User: How does a small helical binder cover a greasy, partly aromatic surface while satisfying the charged side chains and exposed backbone around it? That is the problem at this site on a bacterial adenine-specific DNA methyltransferase.

The target sequence is: MDNKKEIERNNLHATIWKIADELRGAIDGWDFKQYVLGILFYRYISENLTKYINDNEHKIGDHDFNYETCNDDDVDEEMKITLIKEKGFYIKPSFLFANIVKNAEKNENLNETLETVFNNIEGSSSGYDSEKNLKGLFNDIDVNNSRLGSTTQERNKRLARILIRIIYKNMDLLILKPYINKKEIPN

The starting minibinder, 69 residues long, is: MSELLKKLRKFFAEKAKSGDWESLIEVFQDARDIIKELDDDDDDDSDEEFFEALDEFIEFLIELNKKQQ

Computed backbone of the complex, before any changes:
């Protein structure tokens, strides 16, 4: 009767063990924990921004609007300014986490792509109140950080593809988690 | 101490009125579990400091959520 819950839990555990195998020894002297947190934060703000935009457009009558499918050039400057003032940053449609993930397996330069995305998000806040809190935020999660060295460049590219794919998959499983396990509510 | 968590704390403190704090709390709680599972070394002092900082950050988010109620 509850085979779905058992299967979903086993899939989560298998995914975690696969991550551990891929990461073991892959990040020399650099803390993978911050990498994981940073990519999860990127996914969160990307999805939160998308929901905010979609909800606003749906409220004013455009019920089919989907920010994820917009062209970058369809976003006008007034919309960008409003978003930066209200949310503290701007992410153009092509740089949304969902769109980056769609091409991640084919993108042999995903770590450079992520660096560009992160720099773009940080740069969007330049000249606004949120700049002080966002500037340098992603420096700790940059896959091309000079401390990683150049001898592992191909490994870092592979790591970026594995991490973003695994984080994306785990976020889907985490969303399903209430339907798999009954949770105790923390105090 | 993780500089990333300090920066995130400042960022979310500035956005206290508009967050979906319950979803964010779940994300970071699950991130904690994932990171703990990936980090199979109990003897590393930096690991202990990291998880303490992460737990403090999660408590910070929980307090933000309470203020919004």

Reply: Its three helices bring nonpolar side chains against target Leu37, Phe41 and Tyr44, with salt bridges to target Lys33 and Asp140. Every structure and every effect on binding described here comes from computation, not experiment. Each variant is made from the working design, the best one so far, and compared with it.

User: Would Lys7Arg in the binder count as an affinity-maturing change?

Reply: No, predicted affinity stays flat. On the first helix, arginine does what lysine does: it hydrogen-bonds to the backbone of target Gly136, rests against Leu137 and pairs with Asp140. Either long, positive side chain seems to serve, and Lys7 stays.

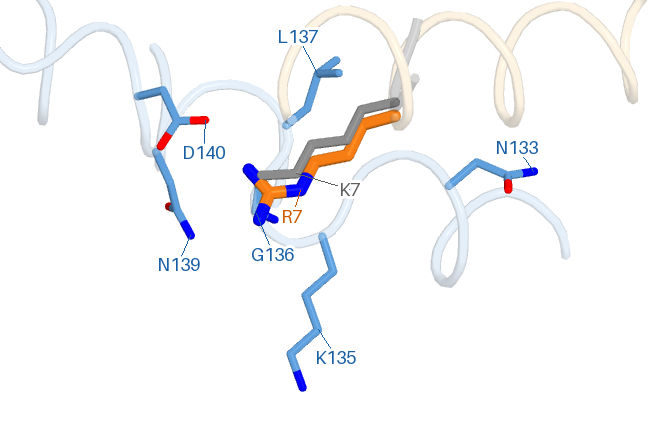
Lys7Arg near target Gly136, Leu137 and Asp140, with the old side chain gray, the new one orange and target residues blue. The close-ups each come from a single predicted structure, whose polar contacts are dashed; the description keeps to bonds found in a majority of the models.

User: Suppose I claim that Leu5Ile, Asp39Asn and Phe50Tyr make a better binder. Do you agree?

Reply: I disagree; it is predicted to be about equal. Binder Ile5 still meets target Leu37, and Tyr50 still covers target Lys33 and Leu37. Binder Asn39 gives up the salt bridge to Lys33, with no evident net cost. None is kept.

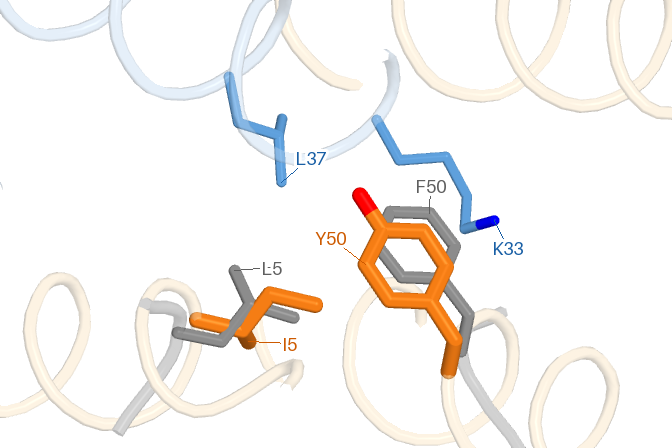
Phe50Tyr and Leu5Ile beside target Lys33 and Leu37.

User: True or false: Ser2Leu, Leu8Val, Asp20Trp and Val27Tyr would cost some binding.

Reply: False; modelled binding is retained, though the binder shifts position. Its Leu2 reaches target Trp30, while its Trp20 and Tyr27 both meet target Tyr44. The shorter Val8 loses target Leu137, and the salt bridge to Asp140 goes. Gains and losses may cancel, and the starting design stays.

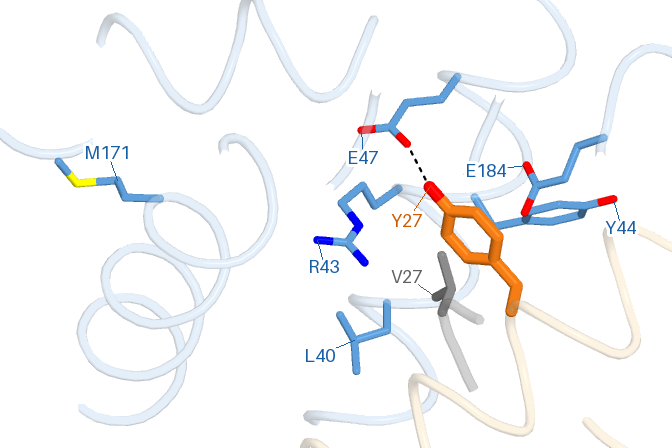
Val27Tyr among target Leu40, Arg43, Tyr44 and Met171.

User: Does Leu38Tyr undermine what the working design does well?

Reply: No, it keeps pace in the predictions. This second-helix residue holds target Ala20 and Phe32 while trading Ile19 and Leu23 for Arg24. The ring appears to fit without adding an advantage, so it is not adopted here.

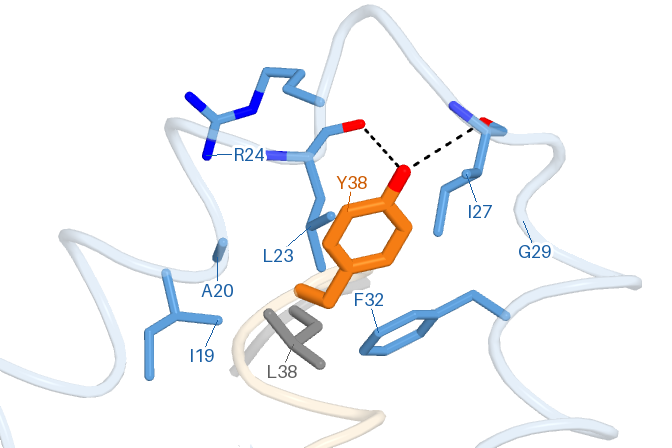
Leu38Tyr beside target Ala20, Leu23, Arg24 and Phe32.

User: Would Leu4Ile mature affinity?

Reply: Yes, predicted affinity improves. On the first helix, isoleucine keeps target Gln34 and Leu37 but drops a backbone hydrogen bond to Asp140. Elsewhere, binder Phe11, Ile34 and Ile35 gain target Ile45, Ile166 and Phe32, respectively. Branching nearer the backbone may seat the whole nonpolar face better. Ile4 is carried forward.

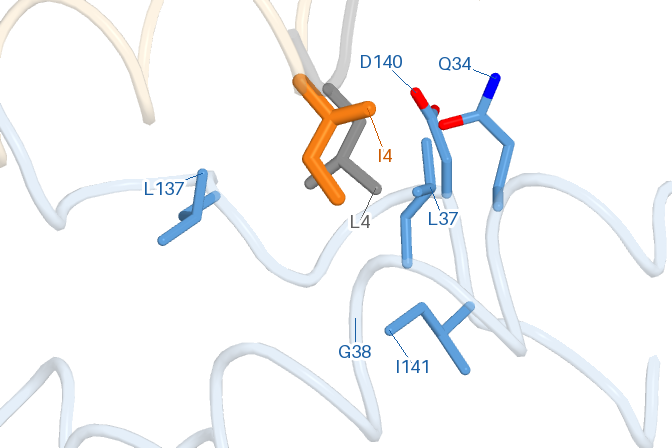
Leu4Ile beside target Gln34, Leu37 and Asp140.

User: Ile34Leu, Ile35Thr and Glu37Asp give a better binder. Agree or disagree?

Reply: Disagree; it is predicted to bind far worse, and is dropped. In the working design, these isoleucines cover target Ile16, Ile166, Phe32 and Val36, and the glutamate pairs with target Arg24. The variant cannot be placed reliably, so disturbed hydrophobic packing and a shorter acidic reach are only plausible causes.

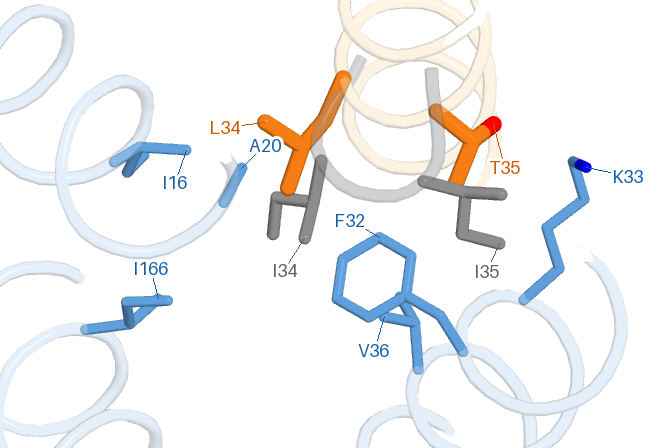
Ile34Leu and Ile35Thr near target Ile16, Phe32, Val36 and Ile166.

User: True or false: Gln29Ala, Ala31Lys and Glu37Lys would sacrifice binding.

Reply: True, the predicted loss is large, and no dependable bound arrangement emerges. Binder Ala31 lies near target Val36 and Leu40, where lysine might bury a charge, while Glu37Lys reverses the charge facing target Arg24. Binder Gln29 has no regular partner to lose. All are discarded.

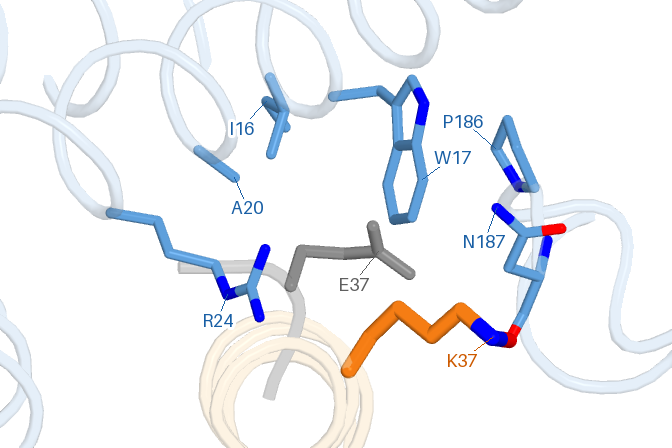
Glu37Lys near target Ile16, Ala20 and Arg24.

User: Do Lys7Arg, Leu24Ala and Leu38Tyr together undermine the working design?

Reply: No, they build on its predicted binding. Binder Arg7 keeps its hydrogen bond and lies closer against target Gly136, while Tyr38 swaps target Ile27 for Leu23. Binder Ala24 still touches target Tyr44, now joined by binder Ser23. The smaller residue may let the second helix approach, but Leu24Ala is not tested alone, and the neutral results for the other two predate Ile4. All three are kept.

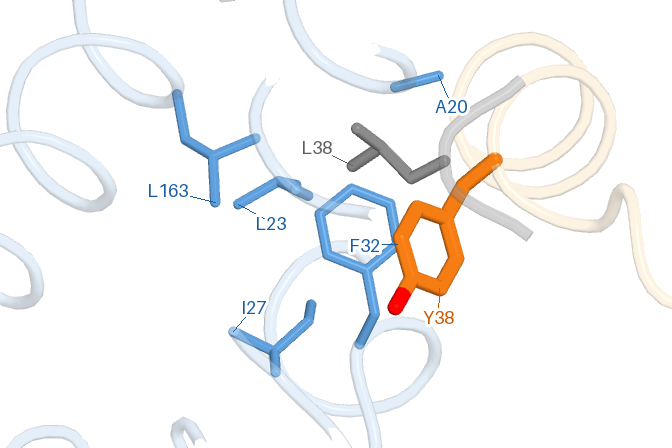
Leu38Tyr among target Ala20, Leu23, Ile27 and Phe32.

User: Would Glu3His, Lys10Asn, Phe11Val and Leu54Val be affinity-maturing?

Reply: No, they sharply erode predicted affinity and are rejected. Binder Phe11 nestles among target Phe41, Ile45 and Phe89, whereas the other three only graze the target. Losing that ring is the likeliest cause, though the variant yields no trustworthy complex to inspect.

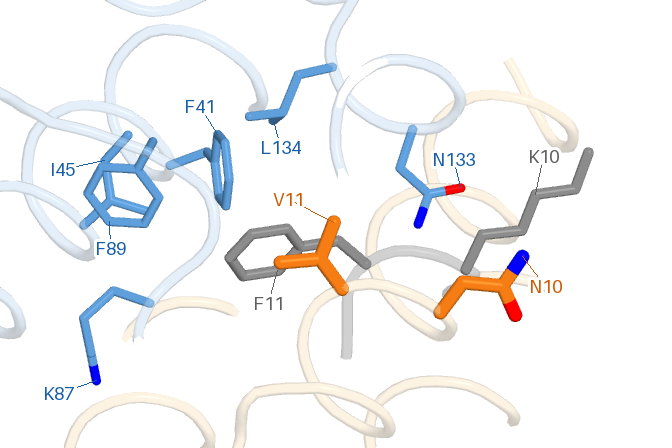
Phe11Val and Lys10Asn near target Phe41, Ile45, Phe89 and Asn133.

User: My claim is that Lys10Glu, Ala24Val and Tyr38Leu improve the binder. Agreed?

Reply: No, it is expected to bind worse. Binder Leu38 keeps target Phe32 but exchanges Ala20 and Leu23 for Ile16. Binder Val24 holds target Tyr44 while its neighbor Ser23 loses it, and Glu10 remains peripheral. The second helix may sit less snugly. The working design stands.

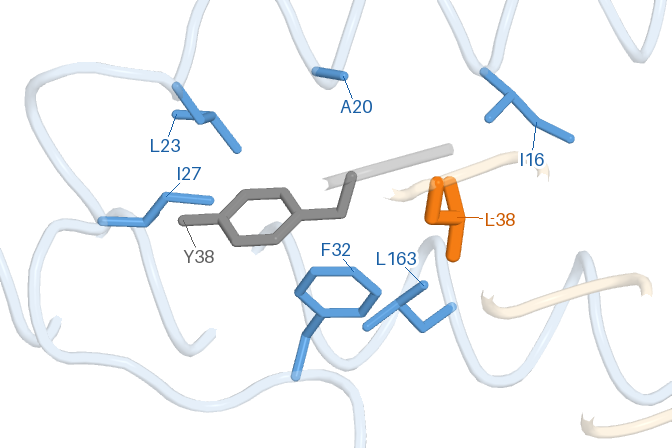
Tyr38Leu among target Ile16, Ala20, Leu23 and Phe32.

User: True or false: Arg7Val, Phe11Val, Ala31Trp and Asp33Val would cost binding.

Reply: True, computed binding falls steeply, leaving the binder's placement uncertain. Valines probably cannot replace Arg7 against target Gly136 or Phe11 against target Phe41 and Phe89, and tryptophan may crowd target Val36 and Leu40. Binder Asp33 has little contact to lose. The blame cannot be divided, and none is kept.

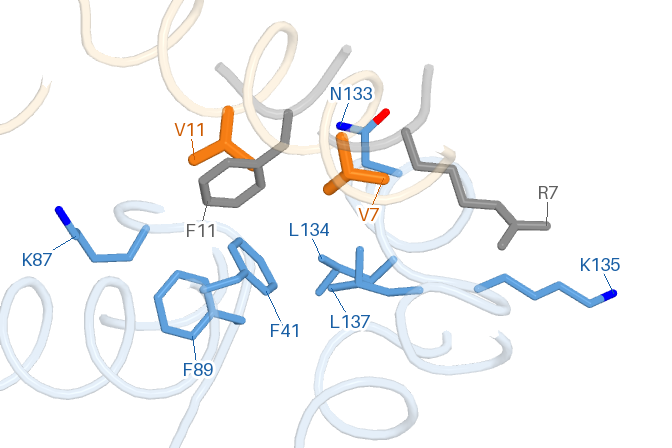
Arg7Val and Phe11Val near target Phe41, Phe89 and Leu137.

User: Do Asp20Glu, Val27Thr and Asp33Glu undercut the working design's strengths?

Reply: No, they add to its predicted binding and are carried forward. Their own contacts explain little: Thr27 meets target Leu40 and Tyr44 as valine does, and neither glutamate engages firmly. The benefit may lie in new salt bridges from binder Asp30 and Glu37 to target Arg43 and Arg165, respectively.

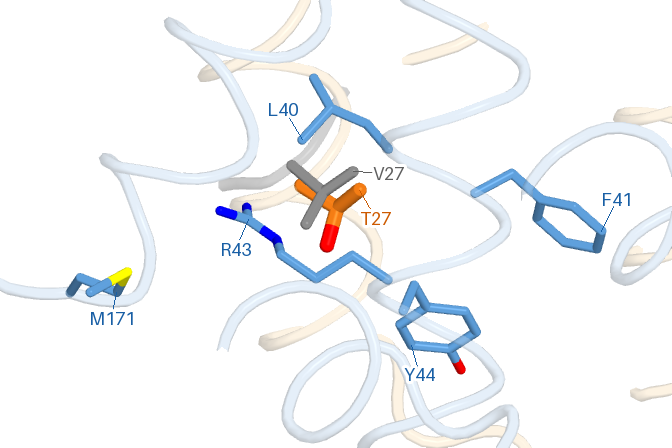
Val27Thr beside target Leu40, Arg43 and Tyr44.

User: Would Lys15Arg, Trp21Phe, Ser23Glu and Asp39Leu mature affinity?

Reply: Yes, modelled affinity rises, and all are kept. Binder Arg15 retains the hydrogen bond to target Lys87's backbone and adds one to Asn133, as arginine's branched, donor-rich tip allows. Binder Leu39 reaches target Gly29, Glu23 stays on target Tyr44, and Phe21 has no consistent partner. Binder Tyr38 also gains a hydrogen bond to target Arg24's backbone. The credit belongs to the group.

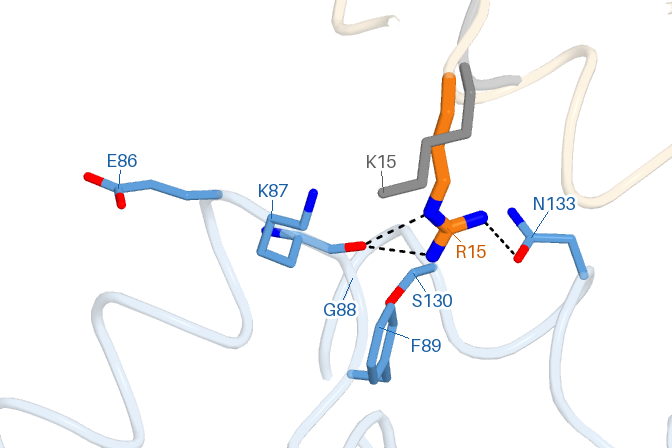
Lys15Arg near target Lys87, Phe89 and Asn133.

User: Leu8Ile, Glu14Arg and Tyr38Lys make a better binder. Agree or disagree?

Reply: Disagree; predicted binding weakens, so they are set aside. Binder Lys38 touches target Ala20 and Phe32 but lacks tyrosine's hydrogen bonds to the target backbone at Leu23, Arg24 and Ile27. Binder Ile8 loses target Leu137. Position 14 stays against target Asn133, but Arg15's hydrogen bond there disappears. Any of these losses could contribute.

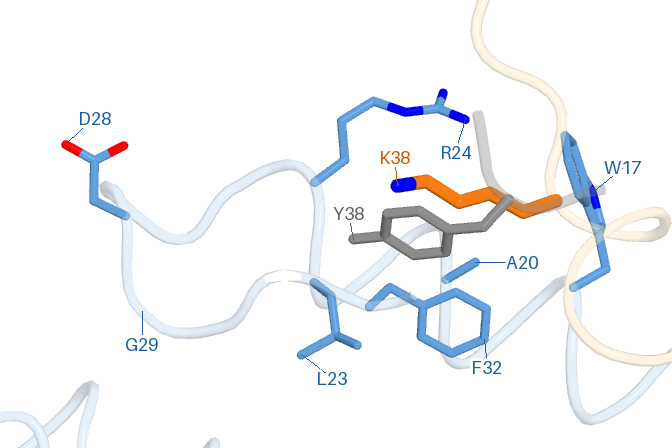
Tyr38Lys among target Ala20, Leu23, Arg24 and Phe32.

User: True or false: Ala13Glu would give up some binding.

Reply: False; binding is predicted to hold. Neither side chain at this first-helix position steadily engages the target, which probably explains the indifference. Ala13 stays.

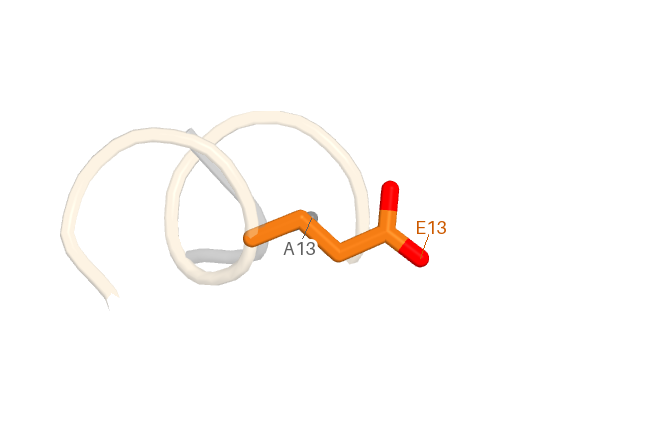
Ala13Glu, with no target residue close enough to draw.

User: Do Phe12Ile, Glu37Gln and Asp47Trp undermine the working design?

Reply: Yes, they weaken its computed binding and are dropped. Binder Ile12 no longer reaches target Phe41 and Tyr44. Binder Gln37 forfeits the salt bridge to target Arg165, and Trp47 trades the one to target Lys33 for contact with Gly29. Both aromatic packing and charge pairing may matter.

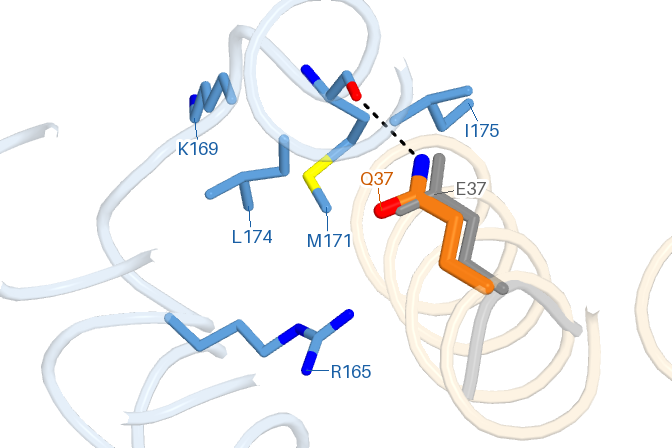
Glu37Gln near target Arg165, Lys169 and Ile175.

User: Would Leu39Asn be an affinity-maturing change?

Reply: No, expected affinity is level. Asparagine only brushes target Gly29 and Lys33, suggesting that leucine's contact with Gly29 contributes little. Leu39 remains.

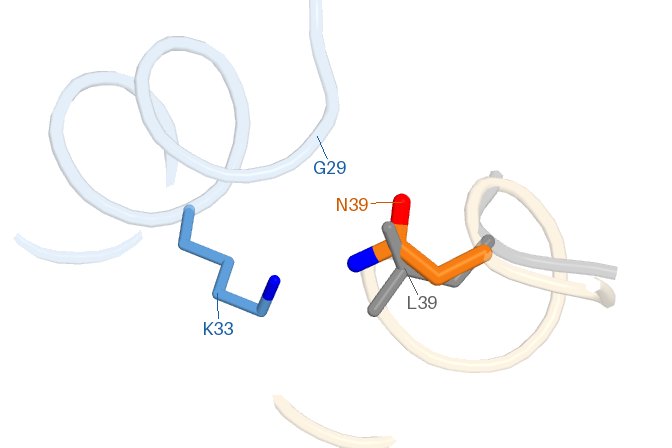
Leu39Asn beside target Gly29 and Lys33.

User: Which design comes out best, and what does this target want?

Reply: The best carries Leu4Ile, Lys7Arg, Lys15Arg, Asp20Glu, Trp21Phe, Ser23Glu, Leu24Ala, Val27Thr, Asp33Glu, Leu38Tyr and Asp39Leu. It is predicted to bind far better than the start, through a confidently modelled interface.

Its sequence is: MSEILKRLRKFFAERAKSGEFEEAIETFQDAREIIKEYLDDDDDDSDEEFFEALDEFIEFLIELNKKQQ

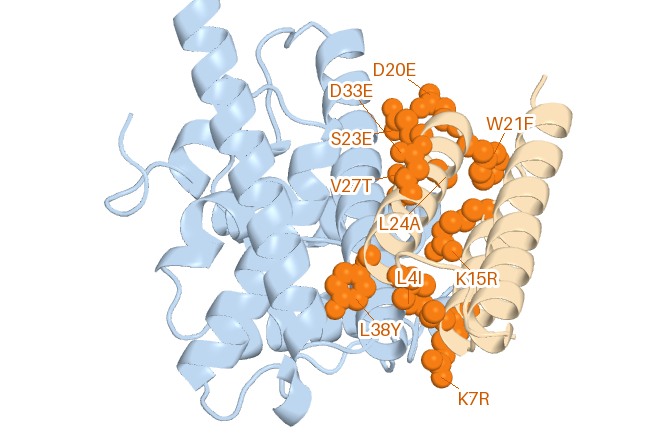
The whole final complex, with the target pale blue, the binder pale orange and side chains that differ from the start as orange spheres.

The predictions favor a hydrophobic center: aromatic rings at binder positions 11, 12 and 28 around target Phe41, isoleucine at 4 against target Leu37, and isoleucines at 34 and 35 over target Val36. In combination with other changes, they favor a small residue at 24 beside target Tyr44 and tyrosine at 38, which both covers target Phe32 and hydrogen-bonds to nearby backbone.

Around that center, they favor long, positive hydrogen-bond donors at binder positions 7 and 15, facing the target's loops, and acids at 30, 37 and 47, facing target Arg43, Arg165 and Lys33. Binder positions 13 and 39 appear tolerant.

They disfavor shrinking binder Phe11 or Phe12, disturbing the isoleucine pair, putting bulk or charge at 31, removing the charge at 37, or replacing Tyr38 in the later designs. Each of these warnings is inferred from changes made in groups.